# Tuning a nanobody against thioredoxin

The target is thioredoxin from Eubacteriales.

Target sequence: MIVQQLFESGMSFEVFAPNDHDVNMEKLLKIYEQIQLDEEFINKIKFIHKNIYILVFAELWCPDCIINLPAIKKISEVNPNITFRILPRDGYEQYMEPYKIGGKPKIPTCVIFNDKFEEIGAFIEYPKILRDIVNKGNQVEVIVAKRKYHKGEYVVDTIKEIFDLIMKAI

Starting nanobody, numbered sequentially along its chain: QVQLQESGGGLVQAGGSLRLSCAGSGRTSSIYMRAWFRQAPGKEREFVSSINLFTGVTVYRDSVKGRFTIARDNAANAVYLQMNSLKPEDTAVYYCAAYLAGGSGKYWGQGTQVTVSS

Predicted complex (target, then binder):
């Protein structure tokens, strides 16, 4: 299946984000180190026994990728049954067609597959808590929410969304 | 800085074969993946095949699977696309691409024309 081949051809996190003094890499790692999950939620993630594969379309220059990729890294480290690989957006836009928003291939796009490589969900760009404010909030609310988001204050919400997508399907 | 040069394009009759080459020069040590794309007139550029240089994993567009083979020559910093059983719908400009580790760097060749006549 092409999706399994695409996943297997993707970068590991270490290849995507080599530790070589890149400012974006430093921000990504800082956000990752700030993630706090309570023990009950960690145990819920650990109870996922099926293999889950997450194909991520991302670019290191993209702020949304820097903020949300730590969420994916964290959930996969909590549970080794959850693995991910990263492909660039540039050149792969045709595989992002089902996930476009307003005709645009937003990044990160995280497509979640079960152990048969059947799609079970997708997380696109940023978490629902921010998306709701952007769509419904006034100008001040949007500015404040975006500031909180760029500080990493919604990364746990990203982890919860991915977890919920997995649980709905298994 | 990476420079890519395609060669091997041309005119061929349907059912025939061509072998495209893509030579890389410059700072090639951080390239994690080499790929082939194509663009027919009036259509968007589309993925054809790729090879992950770290793992050896290959990917093929469904319409070329079984007919096209991507291969690499690490010593020559080159990748090849063997195209067999060519069809008129394979007519396009073929581009090679190189993707750098770090998710941000990419380079494209200038393209080589492949024309498949019926």
């Amino acid at each position: 299946m092409i999706v399994q081949q695409l996943f297997e051809s993707g970068m590991s996190f270490e290849v995507f984000a080599p530790n070589d003094h890149d400012v974006n890499m430093e921000k990504l790692l800082k956000i990752y180190e700030q993630i706090q999950l309570d023990e009950e939620f960690i145990n819920k993630i650990k109870f996922i026994h099926k293999n889950i594969y997450i194909l991520v379309f991302a670019e290191l220059w993209c702020p949304d990728c820097i903020i949300n990729l730590p969420a994916i890294k964290k959930i996969s480290e909590v549970n080794p049954n959850i693995t991910f690989r990263i492909l660039p957006r540039d050149g792969y836009e045709q595989y992002m067609e089902p996930y476009k928003i307003g005709g645009k291939p937003k990044i990160p796009t995280c497509v979640i597959f079960n152990d048969k490589f059947e799609e079970i969900g997708a997380f696109i760009e940023y978490p629902k808590i921010l998306r709701d404010i952007v769509n419904k909030g006034n100008q001040v609310e949007v500015i404040v929410a975006k500031r909180k988001y760029h500080k990493g204050e919604y990364v746990v919400d990203t982890i919860k969304e991915i977890f919920d997508l997995i649980m709905k399907a298994i | 800085q990476v420079q890519l040069q395609e060669s091997g394009g041309g005119l061929v009759q349907a059912g025939g074969s061509l072998r495209l080459s893509c030579a890389g020069s410059g700072r090639t040590s951080s390239i994690y993946m080499r790929a082939w794309f194509r663009q027919a007139p009036g259509k968007e550029r589309e993925f054809v095949s790729s090879i992950n240089l770290f793992t050896g994993v290959t990917v093929y567009r469904d319409s070329v699977k079984g007919r096209f083979t991507i291969a690499r020559d690490n010593a020559a910093n080159a990748v090849y696309l063997q195209m067999n059983s060519l069809k008129p719908e394979d007519t396009a400009v073929y581009y090679c691409a190189a993707y750098l580790a770090g998710g941000s760097g990419k380079y494209w060749g200038q393209g080589t024309q492949v024309t498949v006549s019926s």

Every structure and binding effect described here is a computational prediction, not a measurement.

## 1. N52→T, F54→I and A101→P

Predicted engagement of the target stays about the same with N52→T and F54→I in CDR2 and A101→P in CDR3. Threonine preserves asparagine's hydrogen bond to the backbone of target S9, and proline, like alanine, rests against target V15. I54 loses phenylalanine's contact with V15, and binder F47 loses its backbone hydrogen bond to target Q94, with no evident net cost. The starting nanobody remains the working design.

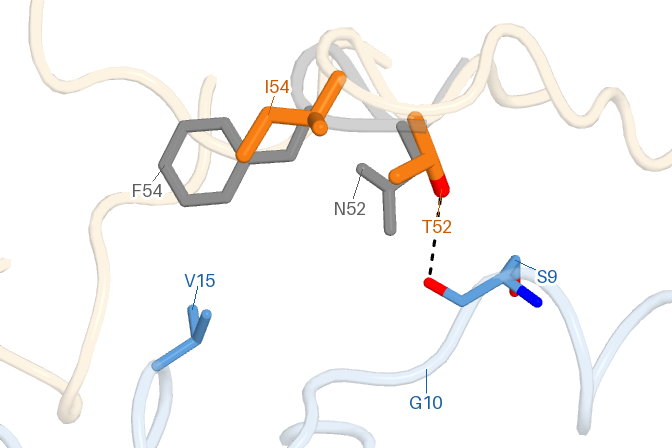
N52→T and F54→I are shown with old side chains in gray, new ones in orange, and target S9, G10 and V15 in blue. Here and below, any dashes link polar atoms that lie close in one sampled model; some don't hold up in repeat predictions, and the text doesn't count them.

## 2. V59→N

With V59→N in CDR2, the modelled association seems to deteriorate sharply. Valine lies against Q5 and L6 in a target helix, whereas the variant cannot be placed reliably on the target. A polar amide is probably a poor substitute for this nonpolar contact, and V59 stays.

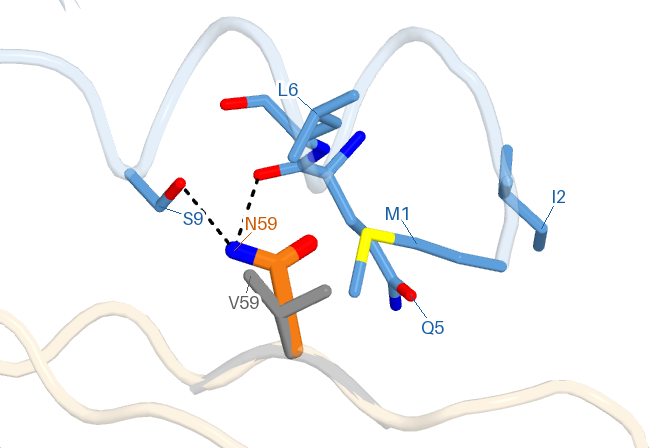
V59→N is shown beside target I2, Q5, L6 and S9.

## 3. S50→G, F54→W and V57→I

With S50→G, F54→W and V57→I in place in CDR2, predicted binding falls steeply. Beforehand, S50 grazes target Y92, F54 meets target V15, and V57 covers target E8 and S9. The variant has no dependable bound structure and is dropped. Added bulk or a looser backbone could be responsible, but the three effects cannot be separated.

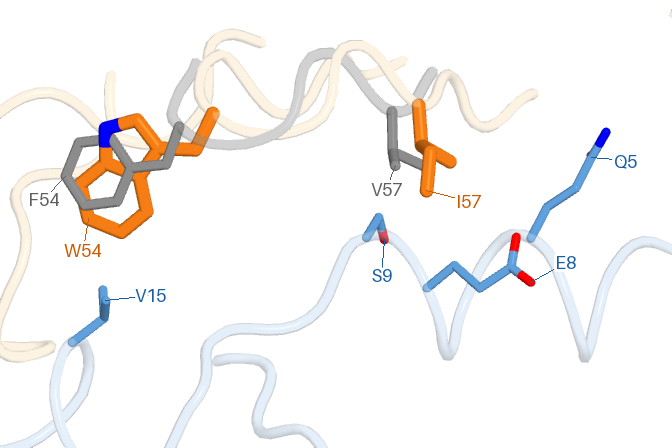
V57→I and F54→W appear with target Q5, E8, S9 and V15.

## 4. S50→T

Computed engagement by the S50→T variant wanes severely. This CDR2 serine only brushes target Y92, and threonine yields no trustworthy complex, so the contacts explain little. There may simply be no room for another methyl group. S50 is retained.

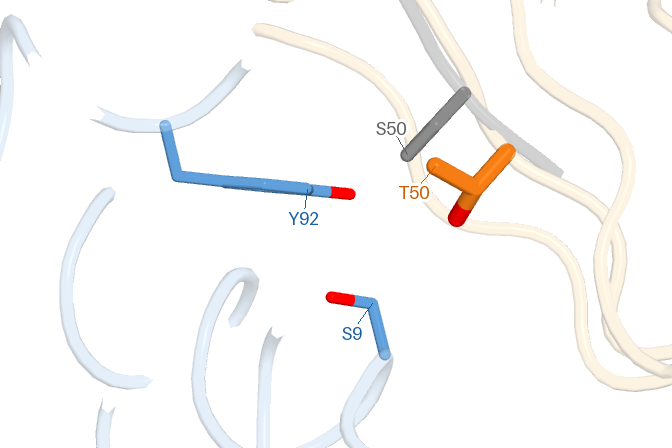
S50→T is shown near target S9 and Y92.

## 5. Y32→W

With Y32→W in CDR1, the predicted association seems to improve greatly. Tryptophan keeps tyrosine's contacts with target M11 and V15 and also reaches G10 and P88, suggesting that its larger ring better covers this mostly nonpolar patch. Binder N52 gains a hydrogen bond to the target G10 backbone, while binder Y99 loses contact with target Y92. W32 joins the working design.

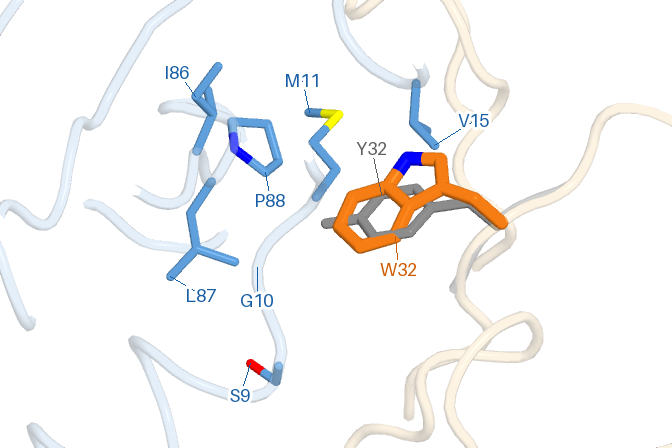
Y32→W appears among target residues including G10, M11, V15 and P88.

## 6. G103→S

With G103→S in place in CDR3, expected binding stays roughly level. Glycine skims target F16, E59, L60 and W61, and serine skims only L60. Neither makes a firm contact here, which fits the outcome. The working design is unchanged.

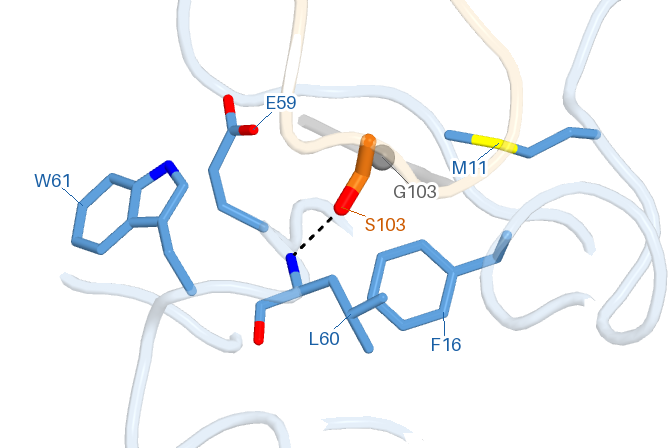
G103→S is shown with target F16, E59, L60 and W61.

## 7. W32→I, M33→G and A101→G

The variant combining W32→I and M33→G in CDR1 with A101→G in CDR3 is predicted to engage far more weakly. These replacements shrink the side chain spanning target G10, M11, V15 and P88, remove the one against target Y92, and delete a methyl near target V15. No credible binding arrangement emerges. Lost packing is a likely cause, though no single replacement can be blamed, and none is kept.

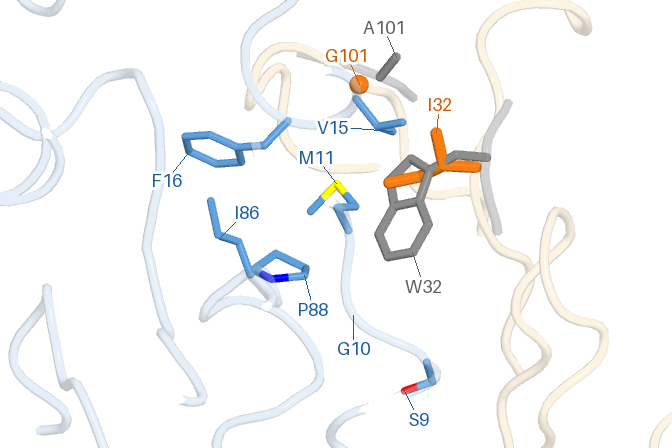
W32→I and A101→G appear with target G10, M11, V15, F16 and P88.

## 8. M33→I, V57→Q and G102→Y

With M33→I in CDR1, V57→Q in CDR2 and G102→Y in CDR3, the computed association seems to deteriorate greatly. I33 largely gives up methionine's contact with target Y92, while Q57 still meets target E8 and S9. Y102 keeps glycine's backbone hydrogen bond with target V15 and adds packing against V15, P18 and N19.

Elsewhere, binder N52 and K106 lose their hydrogen bonds to the backbones of target G10 and D90, respectively. The losses may outweigh the added packing, but the responsible replacement is unclear. The set is discarded.

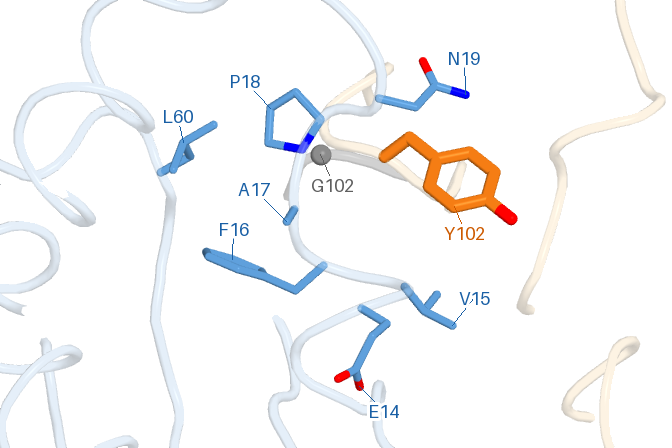
G102→Y is shown beside target V15, F16, P18 and N19.

## 9. K106→P

With K106→P in place in CDR3, predicted binding rises. Lysine lies against target D90, forming a salt bridge with it and a hydrogen bond to its backbone. Proline keeps only the packing, so the contacts do not explain the gain. Its ring may steady the loop in a suitable shape. The working design now carries W32 and P106.

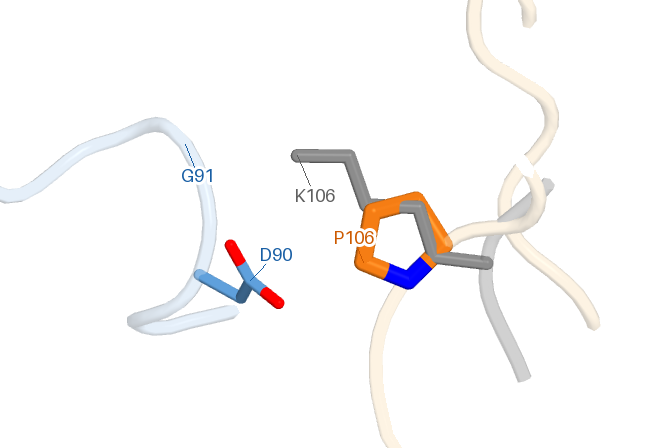
K106→P appears next to target D90 and G91.

## 10. R34→Y

Modelled engagement by the R34→Y variant persists essentially unchanged. Neither residue makes lasting contact with the target from this CDR1 position, which probably explains why trading a charge for an aromatic ring matters little. R34 stays.

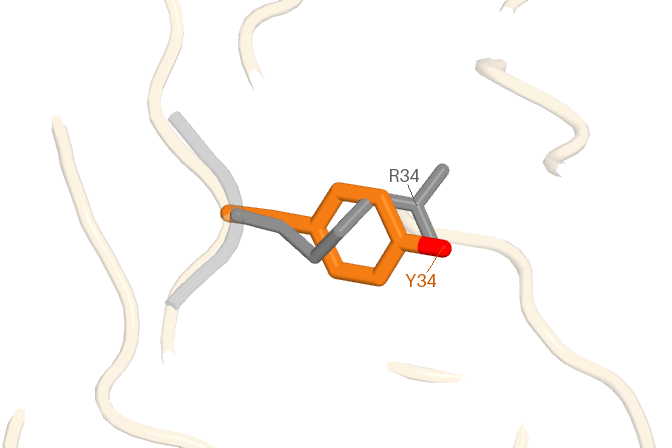
R34→Y is shown with no target residue close enough to draw.

## 11. M33→L

With M33→L in CDR1, the predicted association seems to hold. Leucine sits against target Y92 as methionine does, consistent with their similar size and nonpolar character. Binder V59 also reaches target I2, without evident benefit. The working design keeps M33.

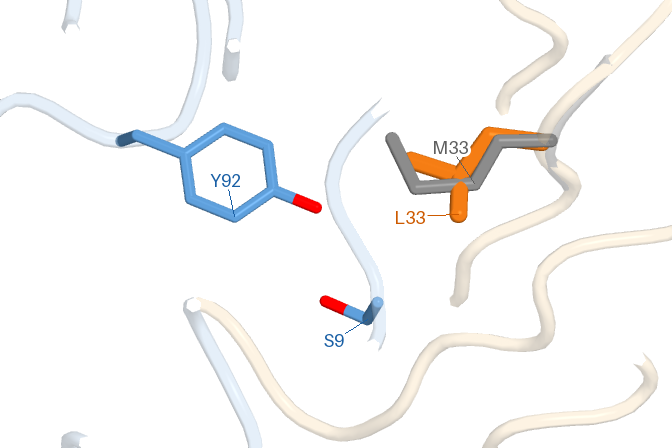
M33→L appears with target S9 and Y92.

## 12. N52→D

With N52→D in place in CDR2, computed binding falls drastically. Asparagine hydrogen-bonds to the backbone of target S9 and G10, while the aspartate variant finds no convincing position on the target. Charged aspartate cannot donate a hydrogen bond and would be ill suited to facing backbone carbonyls. This interpretation also fits trial 1, where threonine, another donor, is tolerated. N52 remains.

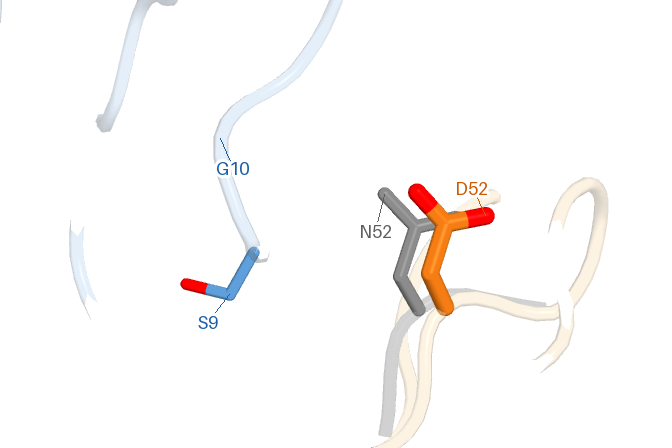
N52→D is shown beside target S9 and G10.

## 13. Y99→V

Predicted engagement by the Y99→V variant wanes sharply. This CDR3 tyrosine leans on target P88 and hydrogen-bonds to the target D90 backbone. Valine lacks both the reach and the hydroxyl, a plausible explanation, although its complex is too uncertain to inspect. Y99 is retained.

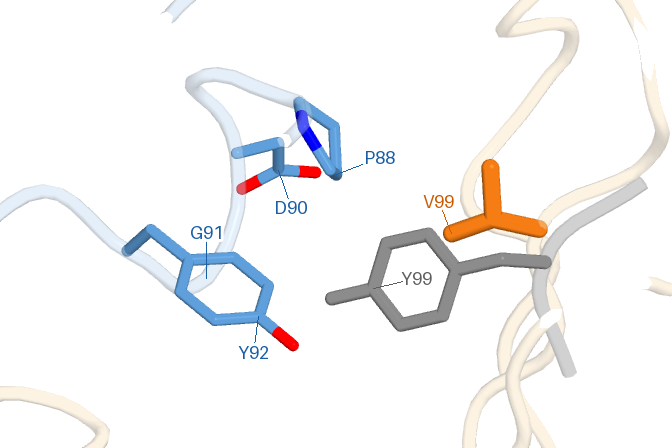
Y99→V appears with target P88, D90, G91 and Y92.

## 14. M33→N, T58→A and L100→R

With M33→N in CDR1, T58→A in CDR2 and L100→R in CDR3, the modelled association seems to hold. N33 exchanges packing against target Y92 for a hydrogen bond to it, perhaps an even trade. Binder position 58 still just grazes target Q5, and position 100 has no stable contact either way. Binder Y99 regains target Y92, while binder F47 loses its backbone hydrogen bond to target Q94. Nothing is carried forward.

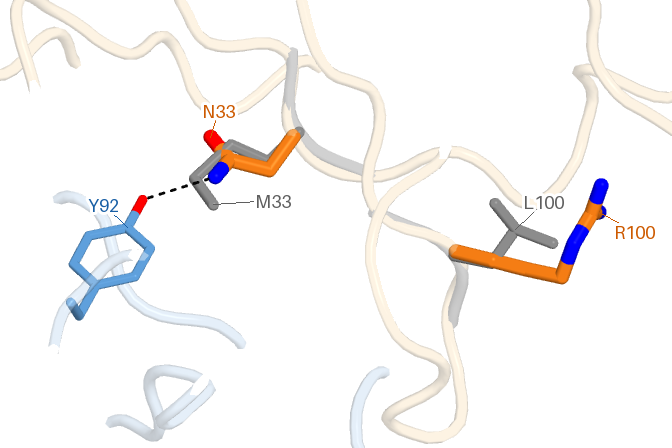
M33→N and L100→R are shown with target Y92.

## 15. F54→L, A101→K and G103→S

With F54→L in CDR2 and A101→K and G103→S in CDR3, predicted binding rises. L54 and K101 maintain their predecessors' contacts with target V15. Where glycine hardly reaches target E59, S103 nestles against E59 and L60 and hydrogen-bonds to E59 and the L60 backbone. Binder V59 gains target I2, and binder W32 loses target P88.

The serine's bonds may help, but G103→S alone makes little difference on the earlier design in trial 6, so the gain belongs to the combination. All three enter the working design.

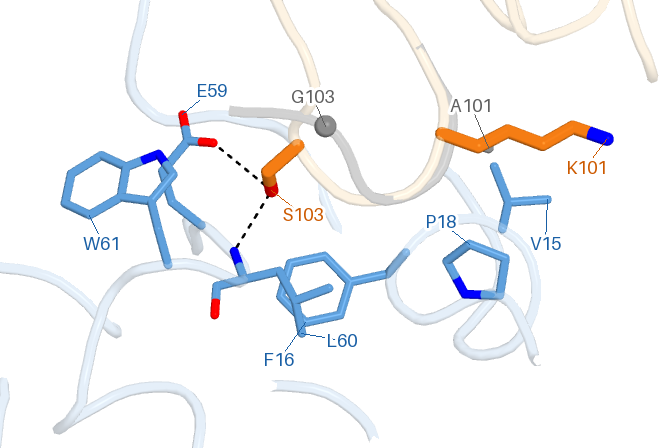
G103→S and A101→K appear with target V15, F16, E59 and L60.

## The resulting design

The best design carries Y32→W, F54→L, A101→K, G103→S and K106→P. It has a confidently modelled interface and is predicted to bind far better than the starting nanobody.

Final sequence: QVQLQESGGGLVQAGGSLRLSCAGSGRTSSIWMRAWFRQAPGKEREFVSSINLLTGVTVYRDSVKGRFTIARDNAANAVYLQMNSLKPEDTAVYYCAAYLKGSSGPYWGQGTQVTVSS

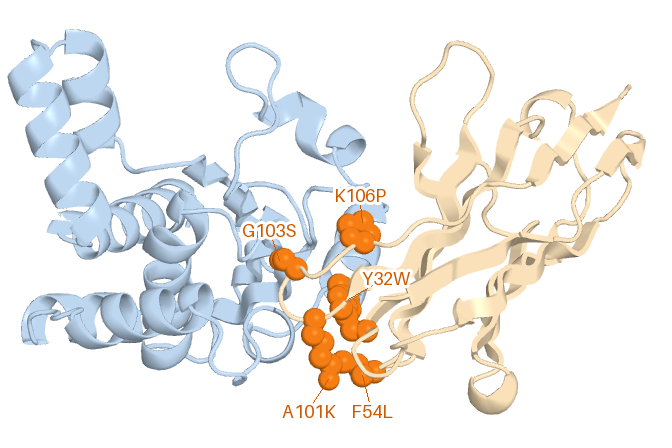
The whole final complex shows the target in pale blue, the binder in pale orange, and side chains that differ from the start as orange spheres.

## What this target wants from a binder

The predictions favor tryptophan at binder position 32, over target G10, M11 and V15, and tyrosine at 99, against target P88 and D90. In CDR2 they favor a small serine at 50, a neutral hydrogen-bond donor at 52, and nonpolar valine at 59. In CDR3 they prefer proline at 106 to a salt-bridging lysine, and reward S103 when it comes with L54 and K101.

Binder position 33 appears to accept either packing or hydrogen bonding with target Y92. Binder V57 covers target E8 and S9, while framework F37 and F47, never varied, meet target G91, Y92 and Y95.

The predictions argue against threonine at 50, aspartate at 52, asparagine at 59 and valine at 99. They also disfavor shrinking 32, 33 and 101 together, and the combinations that bring tryptophan to 54 or tyrosine to 102, though the individual effects within those sets remain unresolved.